Side-chain changes in a minibinder against a phage tail assembly protein

The target is a phage tail assembly protein: MKLSLPEIREESFEVKTSIKNIKKMHAYQLELAKSQEKLASVQDGTLEELTKAIALDDMSVINNAEKFITEILGLNKKEVDKLQEFDRGQFMNLQSKLVLSLQGYDDDQIDTMFTEEVDSAEKKVQALKNEKSTTTIN

The starting minibinder is: METEELHLEFLDGYLKLAKGAIERHPGDLKGIGILRAQLEDIAANMGGPKVKAEARKRLDAVFDS

Predicted starting complex, target first:
Amino acid sequence: MKLSLPEIREESFEVKTSIKNIKKMHAYQLELAKSQEKLASVQDGTLEELTKAIALDDMSVINNAEKFITEILGLNKKEVDKLQEFDRGQFMNLQSKLVLSLQGYDDDQIDTMFTEEVDSAEKKVQALKNEKSTTTIN
Amino acid sequence: METEELHLEFLDGYLKLAKGAIERHPGDLKGIGILRAQLEDIAANMGGPKVKAEARKRLDAVFDS
Repeated sequence: MKLSLPEIREESFEVKTSIKNIKKMHAYQLELAKSQEKLASVQDGTLEELTKAIALDDMSVINNAEKFITEILGLNKKEVDKLQEFDRGQFMNLQSKLVLSLQGYDDDQIDTMFTEEVDSAEKKVQALKNEKSTTTIN
Repeated sequence: METEELHLEFLDGYLKLAKGAIERHPGDLKGIGILRAQLEDIAANMGGPKVKAEARKRLDAVFDS
């Protein structure tokens, strides 16, 4: 599957839906599920203990996602350095796009999924303003 | 399973633990505030716009109830 991630590489990536990559995706998803189970040990803790446990769990989730992205895309050191400079939103969006690509969604479908809701909300607000202005003038 | 759904499940796990801890320590307003800010940061930066809106809704249901 073709995946365009210009924030990391100018050329589009070839994301193969190979058995090897599907296994890596499942391994990644299993590690995320195991992370949730580990938090059960703090369910009776203080707010401070929970805050610390959530911070540690969030770091683990980020590290697992970075490994997954790097392995599937075959990122070199410079590209990993770029990835590490992302804000959380950019990083989590990239991770989500990569999973969708492995599930068979193409580049255009993924872009539509991540932009359509914002554009639709803006169009709805603008259309409401235009109706109000037209009615007032007339 | 969608990855976006898995991230919402992680937030739900954190919120369940937060709700229990708040019920045990309702007078620790400083600790509740710190935890809320931490989870607000996670929710505000989660996935795409649809996931972020749902994450915010679930967060508010725990901390504003």

All structures and binding effects here are computed predictions, not experimental measurements.

One would expect the G47P variant to bind the target far more tightly than the starting design. The glycine, in the binder's loop after helix 2, only grazes target N93, whereas proline rests against target M92, S96 and F114. Nearby, binder N45 gains a hydrogen bond to the backbone of target G89. Proline probably both stiffens the loop and supplies a nonpolar surface. This becomes the running best.

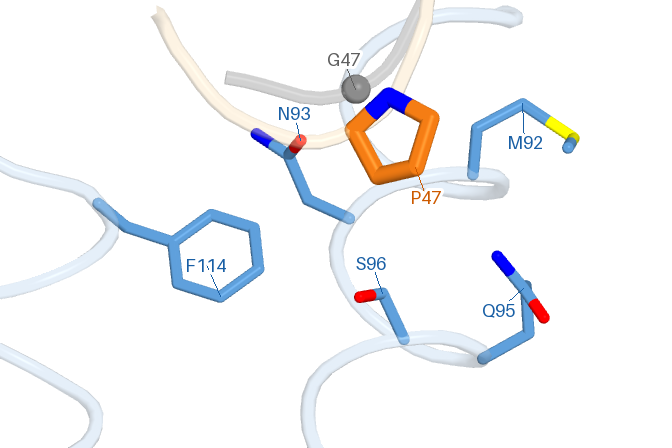
G47P beside target M92, N93, S96 and F114, with the old side chain gray, the new one orange and target residues blue. Throughout, dashed lines are the polar contacts of just the one model drawn; the discussion ignores those that don't recur across predictions.

With P47Y/P49N, the binder likely ranks far below the running best. The tyrosine keeps target S96 and F114 but trades M92 for N93, while the asparagine in helix 3 gives up proline's packing against target F114 and E116. Losing two prolines may loosen this region, though either change could be responsible.

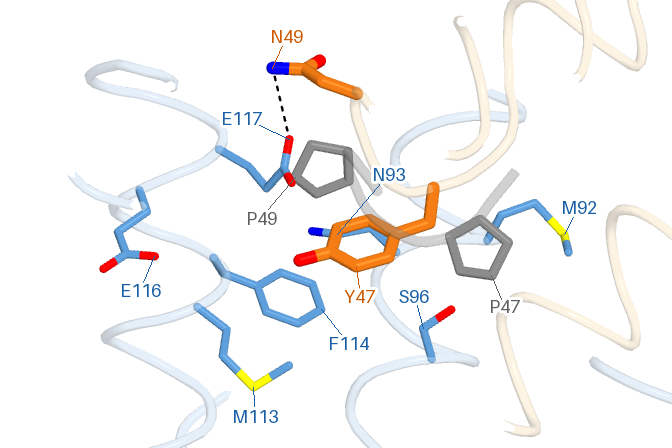
P47Y/P49N near target M92, N93, S96, F114 and E116.

Binding-wise, the M1N variant is predicted to be improved. The binder's first residue skims target Y105 and M113 in either form, and asparagine adds only a glancing approach to target L100, so the contacts do not explain the gain. M1N joins G47P in the running best.

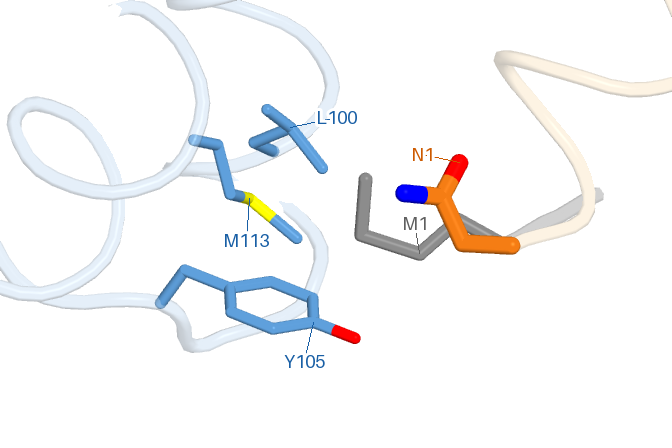
M1N near target L100, Y105 and M113.

Under G48M, the computed affinity hardly moves. The loop glycine lies at the fringe of target N93 and F114, and methionine reaches onto target M113 and F114. The added hydrophobic contact may be offset by lost backbone freedom. Glycine stays.

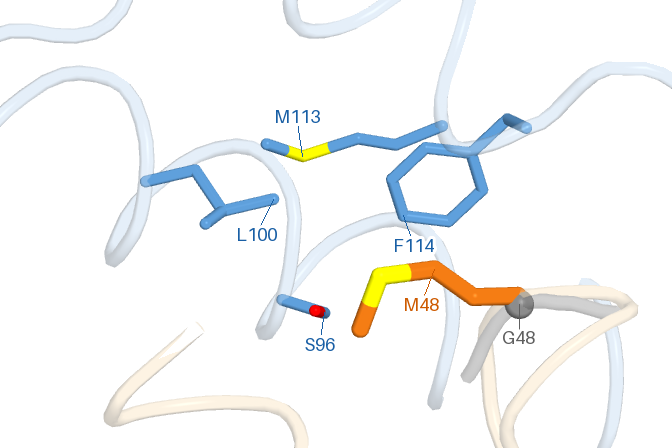
G48M beside target M113 and F114.

Set against the running best, L17P/M46V roughly matches it in predicted binding. In helix 1, proline retains leucine's contacts with target Q43 and L50 but loses target L39. In the loop, valine drops methionine's faint contact with target N93. Proline usually strains a helix, so the tolerance is surprising. Neither change is kept.

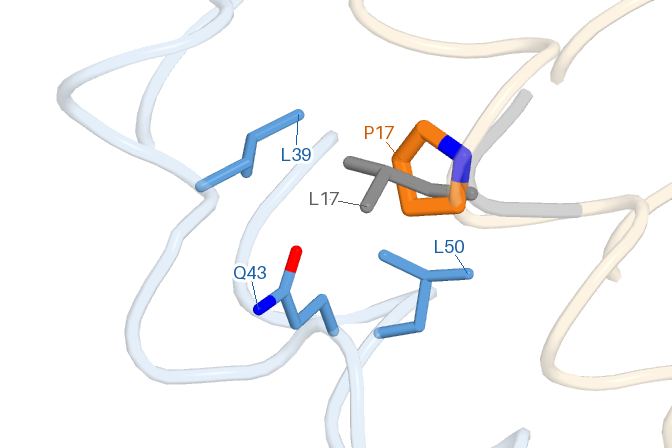
L17P beside target L39, Q43 and L50.

One would expect R24Y to bind much more weakly than the running best. From helix 1, arginine hydrogen-bonds to the backbone of target Q43 and G45 and lies against D44 between them. Tyrosine makes no lasting contact, presumably because it cannot present the same flexible set of donors to this target loop.

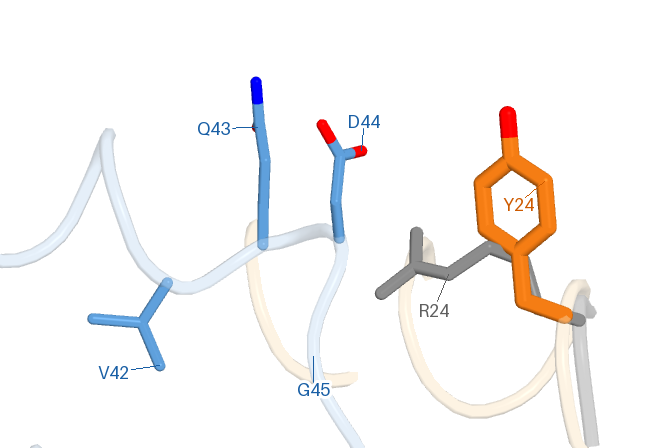
R24Y at target Q43, D44 and G45.

With P47E/P49N, the binder likely ranks far below the running best, and its pose shifts. Glutamate leaves the proline's site on target M92, S96 and F114 for G89 and Q90. It hydrogen-bonds to target N93 but approaches target D87, which may repel it. Binder N49 has no stable partner. Both double changes at these prolines include P49N, so the cost at position 47 alone is unknown.

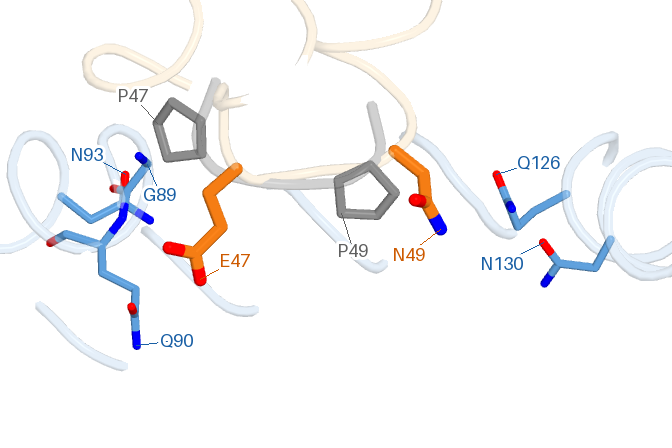
P47E/P49N near target G89, Q90 and N93, with the old binder laid onto the new pose.

In terms of predicted binding, M46H is severely impaired. The loop methionine only brushes target N93, and histidine holds no contact, which explains little. The effect may be indirect, since binder P47 loses target S96, binder L6 loses target Q29, and binder H7 loses its hydrogen bond to target Q95.

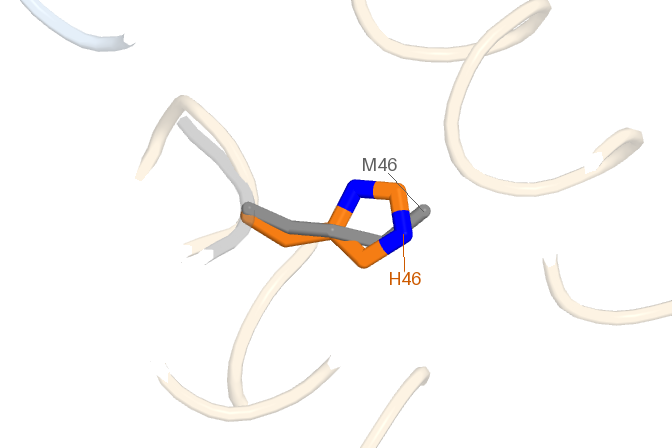
M46H, with no target residue close enough to be drawn.

Under F10V/I42K, the modelled affinity stays about level. In helix 1, valine sits against target L32 and S35 in place of phenylalanine's partners, Q36 and V61. In helix 2, where isoleucine was scarcely engaged, lysine forms a salt bridge with target D58 but also nears the positive target R88. Gains and costs may cancel, and the pair is not carried forward.

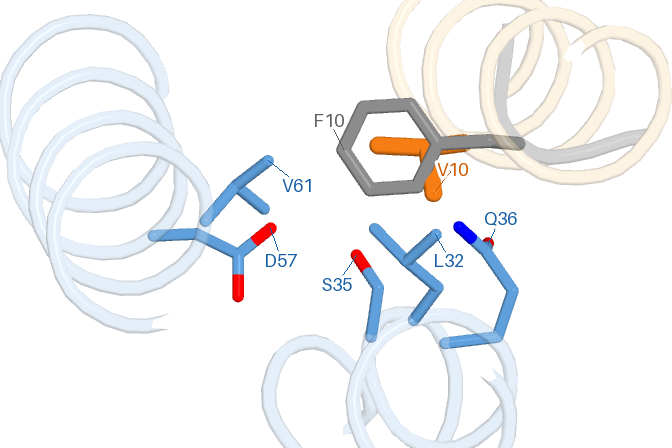
F10V among target L32, S35, Q36 and V61.

Against the running best, Q38V is predicted to underperform by a wide margin. This helix 2 glutamine lies across target T51 and I54 and hydrogen-bonds to the T51 backbone. Valine hardly reaches either residue and its side chain has no donor, which plausibly accounts for the loss.

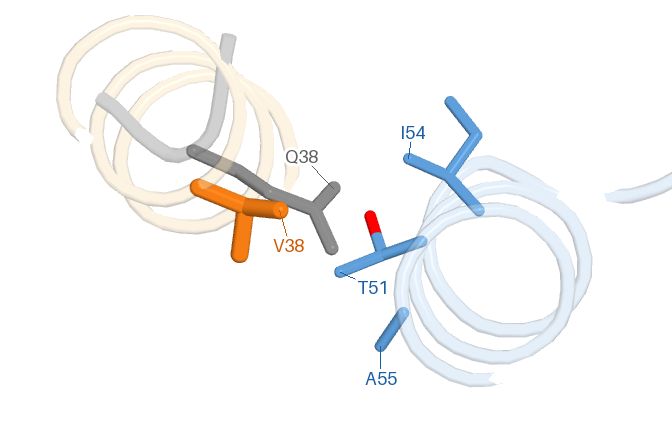
Q38V facing target T51, I54 and A55.

G13Y would be expected to bind far more weakly than the running best. Glycine in helix 1 just meets target Q36, while tyrosine presses against target Q36 and L39. Meanwhile, the hydrogen bonds from the binder's F10 backbone to target Q36 and from binder H7 to target Q95 disappear. The ring may be too bulky for the helices to sit as before.

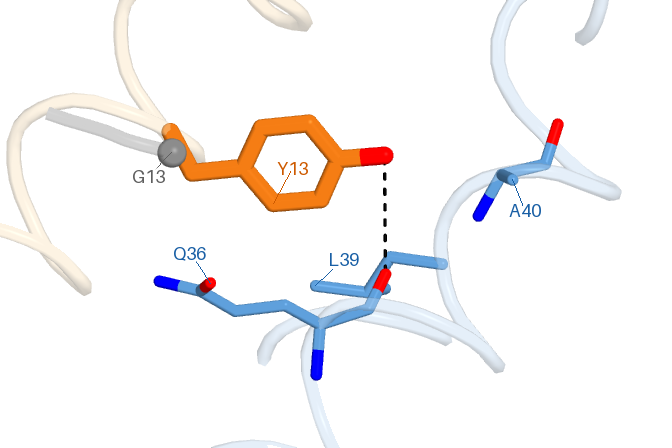
G13Y beside target Q36, L39 and A40.

With D41Q, the binder likely ranks alongside the running best. Both side chains, on helix 2, make only marginal contact with target R88, suggesting that the negative charge contributes little. Aspartate stays.

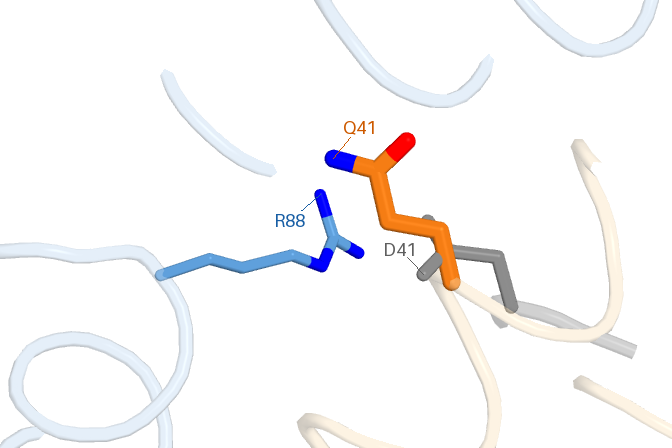
D41Q near target R88.

Binding-wise, D41Y/N45E is computed to be strongly impaired. Tyrosine now leans on target R88, and glutamate, further along helix 2, preserves asparagine's packing with target R88 and G89 and its bond to the G89 backbone. However, it brings a negative charge near target D87, and binder P47 loses target F114. Repulsion, added bulk or both could be responsible.

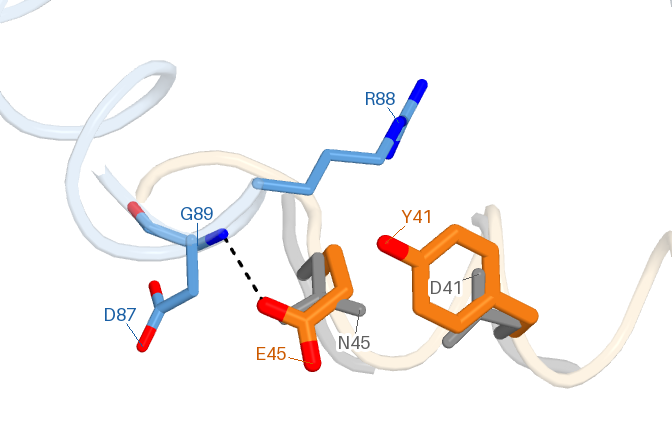
D41Y/N45E beside target D87, R88 and G89.

Under I32Y, the predicted affinity is essentially unchanged. Isoleucine in helix 2 rests on target L47, which tyrosine only skims, so this particular contact seems dispensable. The change is not kept.

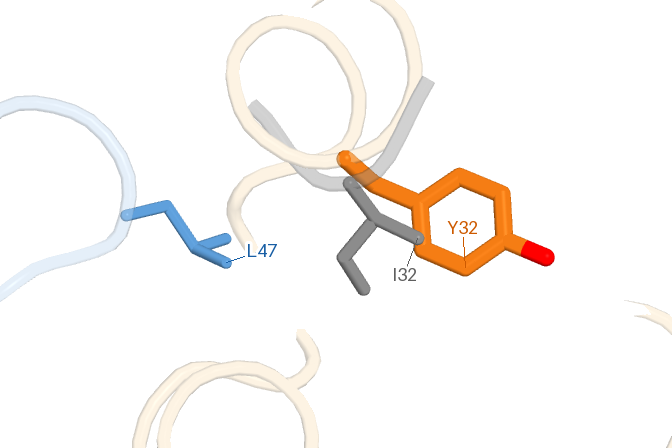
I32Y near target L47.

Compared with the running best, D28E/L35F falls far short in modelled binding. Either acid in the binder's loop contacts target L47. In helix 2, phenylalanine turns leucine's light contacts with target L50 and I54 into close packing, but binder L17 loses target L50 and binder A21 loses target L47. The ring may crowd helix 1, though neither change is tested alone.

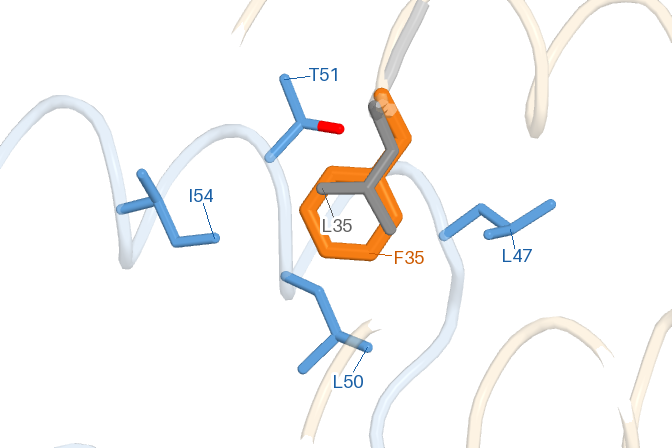
L35F among target L47, L50, T51 and I54.

One would expect N1M/F10K to bind more tightly than the running best. The restored methionine only grazes target L100. Lysine gives up phenylalanine's contacts with target Q36, but lies along target L32 and V61 and forms a salt bridge with target D57. Binder T3 and E4 gain hydrogen bonds to target Q29 and S96, respectively. A nonpolar stem with a charged tip appears to suit this site, and N1M undoes a previously favorable change, but F10K is never isolated. The pair is carried forward.

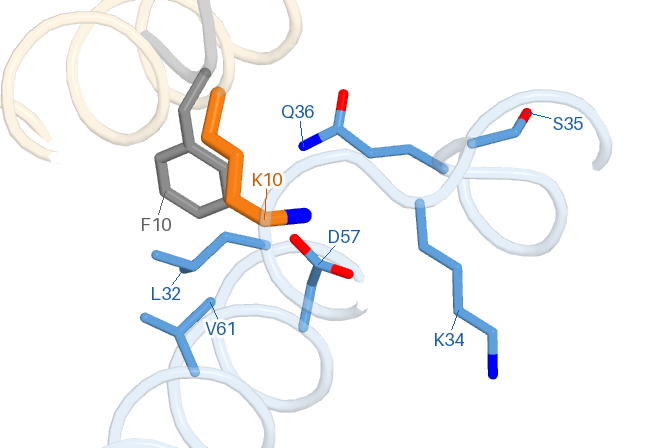
F10K among target L32, Q36, D57 and V61.

With R24K, the binder likely ranks level with the running best. Lysine keeps the hydrogen bond to the target Q43 backbone and exchanges the one to G45 for a salt bridge with target D44. Taken with R24Y, this suggests that the site favors a long, positive donor. Arginine stays.

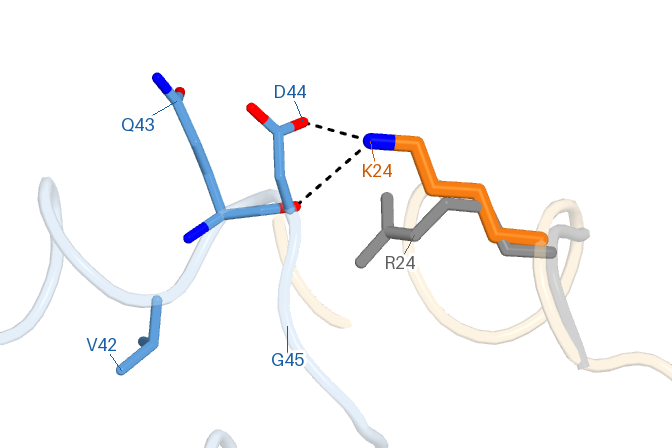
R24K at target Q43, D44 and G45.

The best design overall carries F10K/G47P and is predicted, with a confidently modelled interface, to bind far better than the start: METEELHLEKLDGYLKLAKGAIERHPGDLKGIGILRAQLEDIAANMPGPKVKAEARKRLDAVFDS

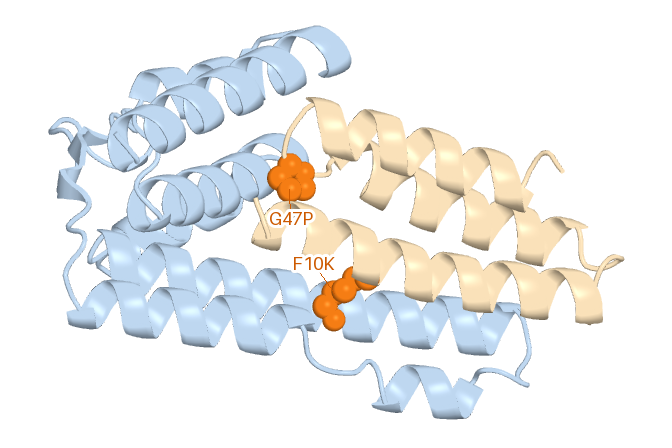
The final complex, with the target pale blue, the binder pale orange and the F10K and G47P side chains as orange spheres.

The predictions favor a binder that combines snug packing with hydrogen bonds to the target's backbone. The clearest preferences are proline at binder position 47 against target M92, glutamine at 38 reaching the backbone of target T51, and arginine or lysine at 24 for the target's Q43–G45 loop. Lysine at 10, paired with target D57, and proline at 49, on target F114, also appear favorable, though the evidence comes from paired changes. Binder H7 and Y14 add hydrogen bonds to target Q95 and D57 but are never varied.

The predictions disfavor tyrosine at binder positions 13 and 24, histidine at 46 and a short nonpolar residue at 38. Less certainly, they argue against a ring at 35 and against acids at 45 or 47, near target D87. Binder positions 32, 41 and 48 tolerate the single changes tried without benefiting, so extra contact alone is no assurance of better predicted binding.